Fitting a minibinder to a DUF2383 domain

A surface that mixes charged groups, oily side chains and exposed backbone asks a binder for several kinds of chemistry at once. This site on a DUF2383 domain-containing protein from Phaeodactylibacter posed that problem, with acidic, basic and methionine side chains on helices beside a proline-rich loop. All structures and outcomes here were computed, and none was measured in an assay.

Target sequence: MANNQDKPWNKKRYDANTHASGIALINNLMMRNKDAEERYREAAAVATDESLVQYLESLARYRNSLYEPLFEWMNALPPTPMPISKQSRSYLYEHWGDFREALLLNNKSKVVEFCEDSEKKISRAYREAVAQTGVPKDINEFLNKQLQHILKIRRKVERMETVPMLHDNDF

Starting binder, 70 residues: MKVEEALEQIKELDEEDKRQLKYNLDYYIRYMENHGLLSDEEIEELWEKWKNASDEDKAYIYVTFVEAIQ

The binder's second helix supplied most of the modelled interface, while its first and fourth helices met the target's loop. Each candidate carried one or more swaps and was compared with the reference, the best design up to that point.

The first candidate carried Y62D, in the fourth helix. The binder's Tyr62 had hydrogen-bonded to the backbone of target Met82 and rested against target Ile84. The variant was predicted to bind less strongly. Aspartate lost the hydrogen bond and only grazed Ile84, probably being too short for the one and too polar for the other.

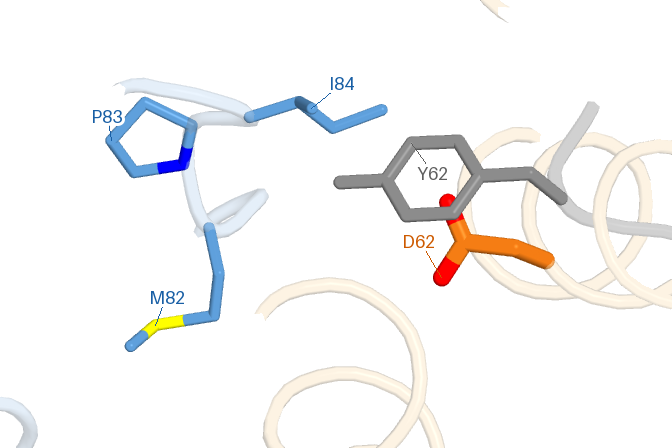
Y62D beside target Met82, Pro83 and Ile84, with the old side chain gray, the new one orange and target residues blue. In every panel, a dashed line is a polar contact in that particular model; the text goes by what most predictions agree on, which may be fewer bonds.

The next candidate combined A6Q, Y27K and Y31W. In the first helix, Ala6 had brushed target Ile84. In the second, Tyr27 had lain against target Met30, Phe71, Met74 and Met82, and Tyr31 had met target Trp9, Asn75, Leu77 and Pro79. These swaps made for a far worse predicted binder. Gln6 added loop contacts and Lys27 hydrogen-bonded to target Asn27, but the lysine lost Phe71 and Met82, and Trp31 lost Trp9. A charge in a hydrophobic patch was a plausible cause, though it was not tested alone.

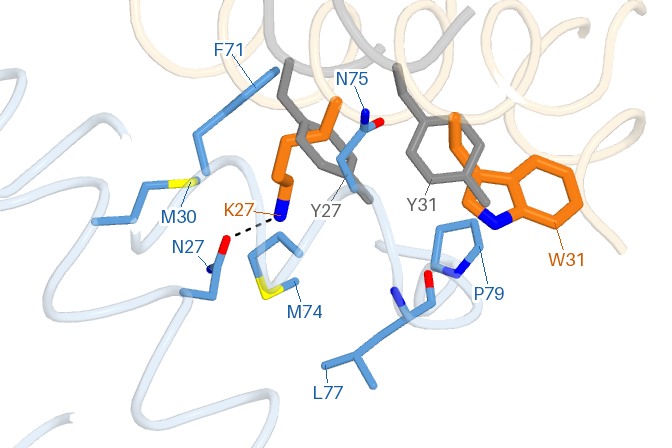
Y31W and Y27K among target Asn27, Met30, Phe71, Met74, Asn75 and Pro79.

Y23F and R30Q both changed the second helix. Tyr23 had touched target Lys34, Asp35 and Glu38, hydrogen-bonding to Asp35, while Arg30 had paired with target Glu68 and leaned on Phe71. Computed binding strength was far lower than for the reference. Phe23 hardly reached Glu38, and Gln30 kept only Phe71. Removing two partners for the target's acids probably explained the drop.

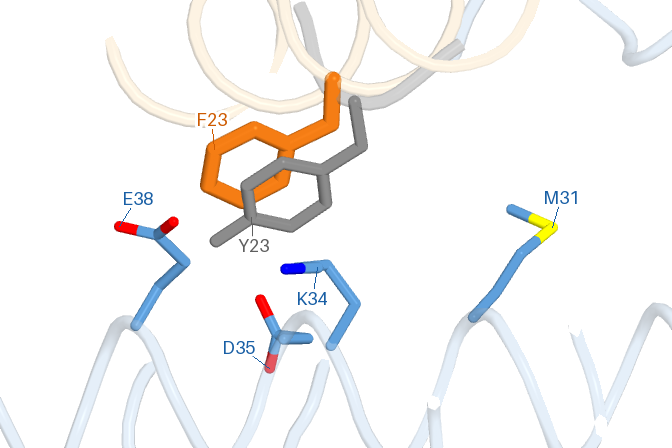
Y23F near target Met31, Lys34, Asp35 and Glu38.

Q9L and I10V replaced two first-helix residues that had both touched target Ile84. The prediction was a probable wash, so the starting design remained the reference. Neither new side chain held a steady target contact, suggesting that these peripheral contacts mattered little.

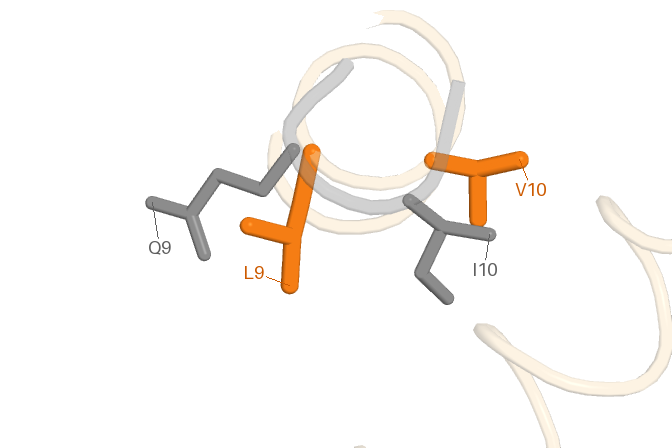
Q9L and I10V, with the old binder laid onto the new pose and no target residue close enough to draw.

Another candidate joined E16R, D17E and Y27K in the second helix. Glu16 had formed a salt bridge with target Arg39, Asp17 had formed one with target Arg89, and Tyr27 had covered the hydrophobic patch. With these swaps, the modelled association deteriorated sharply. Glu17 kept its bridge, but Arg16 lost Arg39 and sat near the like charge of Arg89, while Lys27 only skimmed target Phe71. Repulsion and lost packing could both have contributed.

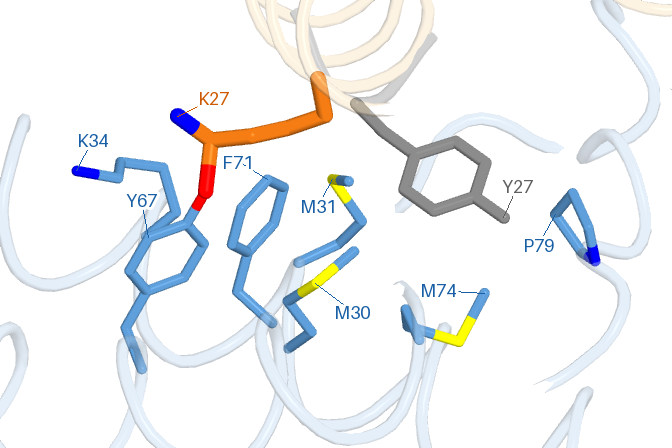
Y27K with target Met30, Met31, Tyr67, Phe71 and Met74.

Y23K, Y27F and Y62W replaced three tyrosines, which had faced target Asp35 and Glu38, the hydrophobic patch and the Met82 backbone, respectively. This variant was predicted to bind more strongly and became the reference. Lys23 formed salt bridges with both acids. Phe27 retained target Met30, Phe71 and Met74, and Trp62 kept the backbone hydrogen bond while reaching target Pro81. Better charge pairing was an attractive explanation, but no single swap could take the credit.

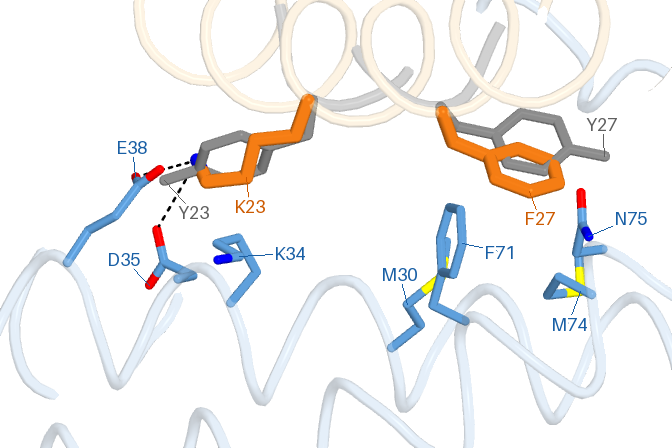
Y27F and Y23K with target Met30, Lys34, Asp35, Glu38, Phe71 and Met74.

On that background came Y28A, F65M and I69V. Tyr28 had hydrogen-bonded to the backbone of target Met82. In the fourth helix, Phe65 and Ile69 had covered target Pro79 and Pro81, with Ile69 also touching target Trp9. The combination made for a worse binder in the prediction. Ala28 and Met65 had no steady contacts, and Val69 kept only Pro79, so the hold on the loop probably loosened.

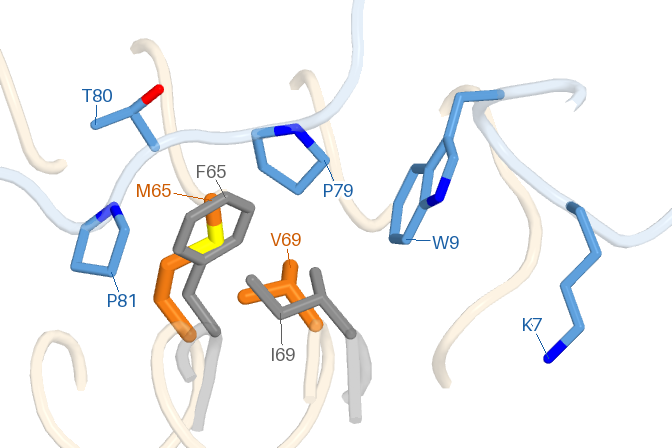
I69V and F65M near target Trp9, Pro79 and Pro81.

W62L stood alone, replacing the tryptophan that had touched target Pro81 and Ile84 and bonded to the Met82 backbone. Predicted binding strength fell far below that of the reference. Leucine touched Met82 and Ile84, but its side chain could not donate a hydrogen bond. Together with Y62D, this suggested that the position needed a large ring bearing a donor.

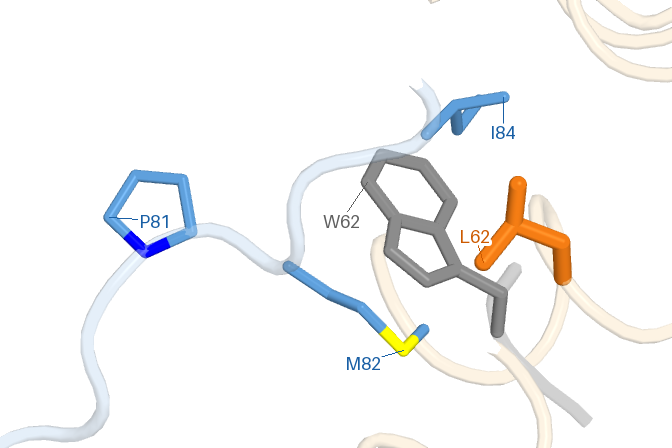
W62L beside target Pro81, Met82 and Ile84.

I10P and I69L changed two isoleucines, the first resting on target Ile84 and the second on target Trp9, Pro79 and Pro81. The computed verdict was a probable impairment. Pro10 still touched Ile84, while Leu69 kept Trp9 and bonded through its backbone to target Lys7 but left both prolines. That lost packing, or proline's tendency to disturb a helix, may have been responsible.

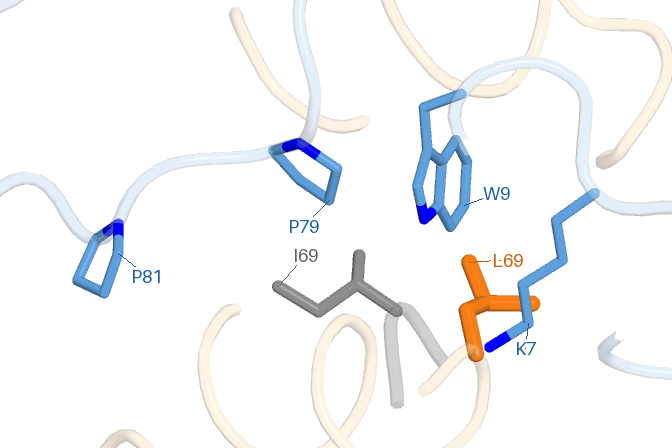
I69L with target Lys7, Trp9, Pro79 and Pro81.

D17W replaced an aspartate that had touched target Lys86, hydrogen-bonded to the Gln87 backbone and paired with Arg89. With this swap, the predicted association weakened greatly. Tryptophan spread along target residues Lys86 through Arg89 but made neither polar interaction. Broader contact apparently could not replace a well-placed negative charge.

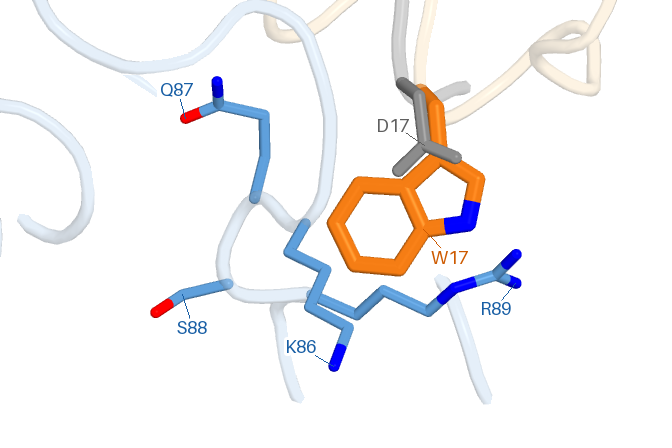
D17W alongside target Lys86, Gln87, Ser88 and Arg89.

W62Y and I69V came next. Trp62 had engaged target Pro81, Met82 and Ile84, and Ile69 had touched target Trp9, Pro79 and Pro81. The variant was expected to bind more strongly, and both swaps were carried forward. Tyr62 and Val69 kept the same partners, so the contacts did not explain the gain. I69V had earlier appeared in a losing candidate, a reminder that a group's outcome does not judge each member.

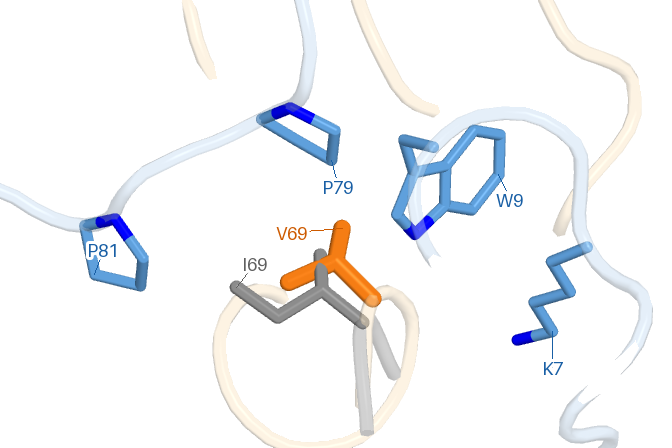
I69V with target Lys7, Trp9, Pro79 and Pro81.

E16Y removed a glutamate that had paired with target Arg39, touched Arg89 and Tyr93, and lain near the like charge of Asp35. It made for a much worse modelled binder. Tyrosine preserved the contacts with Arg89 and Tyr93 but lost the salt bridge, which was probably worth more than any relief from repulsion.

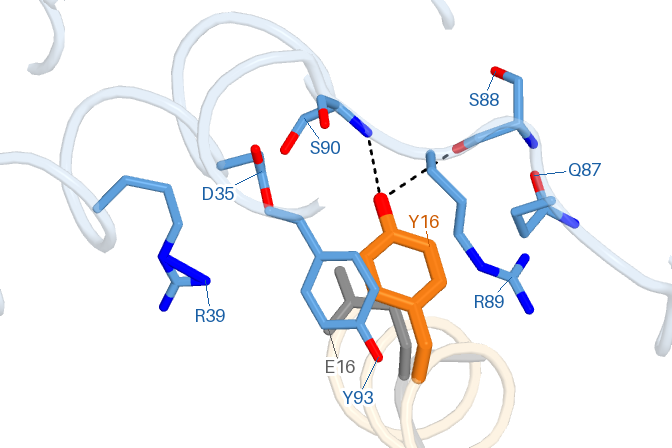
E16Y among target Asp35, Arg39, Arg89 and Tyr93.

E16Y was then combined with Y28F and N34W, all in the second helix. Glu16 had bridged to target Arg39, while Tyr28 and Asn34 had hydrogen-bonded to the target's Met82 backbone and Asn75, respectively. Computed binding strength was far lower than for the reference. All three links vanished: Tyr16 kept its packing, Phe28 touched target Pro79, and Trp34 found no steady partner. Since E16Y alone had fared so poorly, the cost of the other swaps remained unclear.

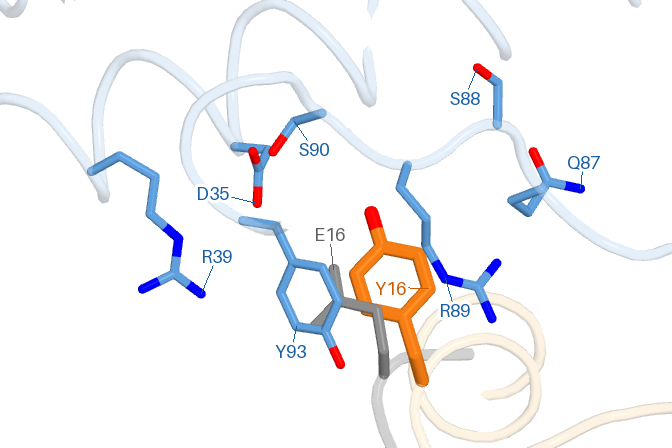
E16Y in the three-swap candidate, near target Asp35, Arg39, Arg89 and Tyr93.

N24Q lengthened a second-helix side chain that had hydrogen-bonded to target Asn27 and touched Met31. The prediction was a probable improvement, and this candidate became the reference. Gln24 kept both contacts and added target Met82. The extra methylene group probably extended the packing while preserving the amide's bond.

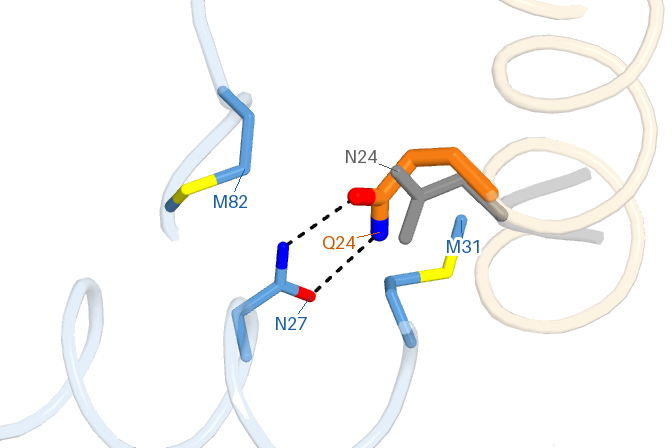
N24Q with target Asn27, Met31 and Met82.

E42Q neutralized a glutamate in the binder's third helix that had no steady target contact. With it, the modelled association seemed to hold, and the reference was retained. Gln42 also had no lasting partner, consistent with a position outside the interface.

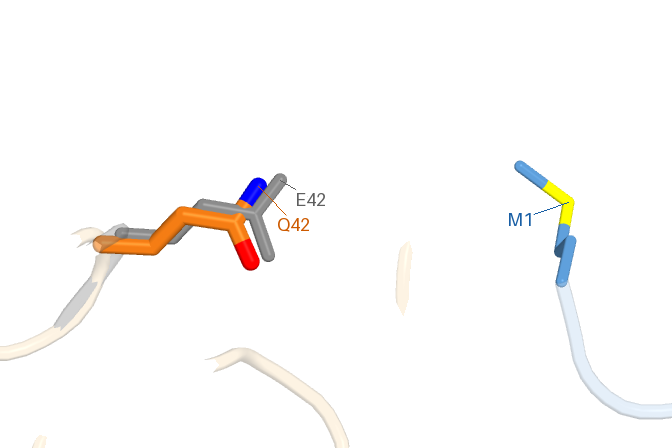
E42Q with target Met1.

The best design was therefore the N24Q candidate, which differed from the start by Y23K, N24Q, Y27F and I69V, position 62 having returned to tyrosine. It was predicted to bind far better than the starting design, with a confidently modelled interface.

Final sequence: MKVEEALEQIKELDEEDKRQLKKQLDFYIRYMENHGLLSDEEIEELWEKWKNASDEDKAYIYVTFVEAVQ

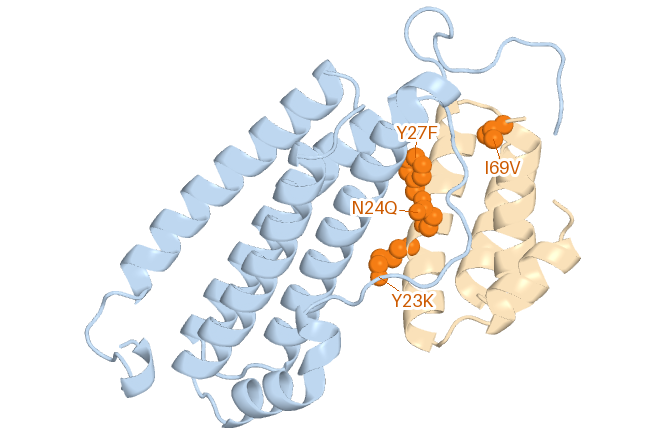
The final complex, with the target pale blue, the binder pale orange and side chains that differ from the start as orange spheres.

The predictions favored a second helix whose charges complemented the target: Glu16 and Asp17 facing target Arg39 and Arg89, and Arg19 and Lys23 facing target Asp35 and Glu38. Further along, they favored glutamine at binder position 24 and an aromatic ring at 27, over target Met30, Phe71 and Met74. The best design also kept Arg30 against that patch and Tyr28 and Tyr31 bonded to the target loop's backbone. In the fourth helix, the preference was for an aromatic hydrogen-bond donor at 62, with Phe65 and Val69 covering the target's prolines.

The clearest changes to avoid were aromatic replacements for the binder's acids at 16 and 17, and smaller side chains without a donor at 62. Lysine at 27, phenylalanine at 23 and proline at 10 also looked unfavorable in the predictions, although they were tried only alongside other swaps.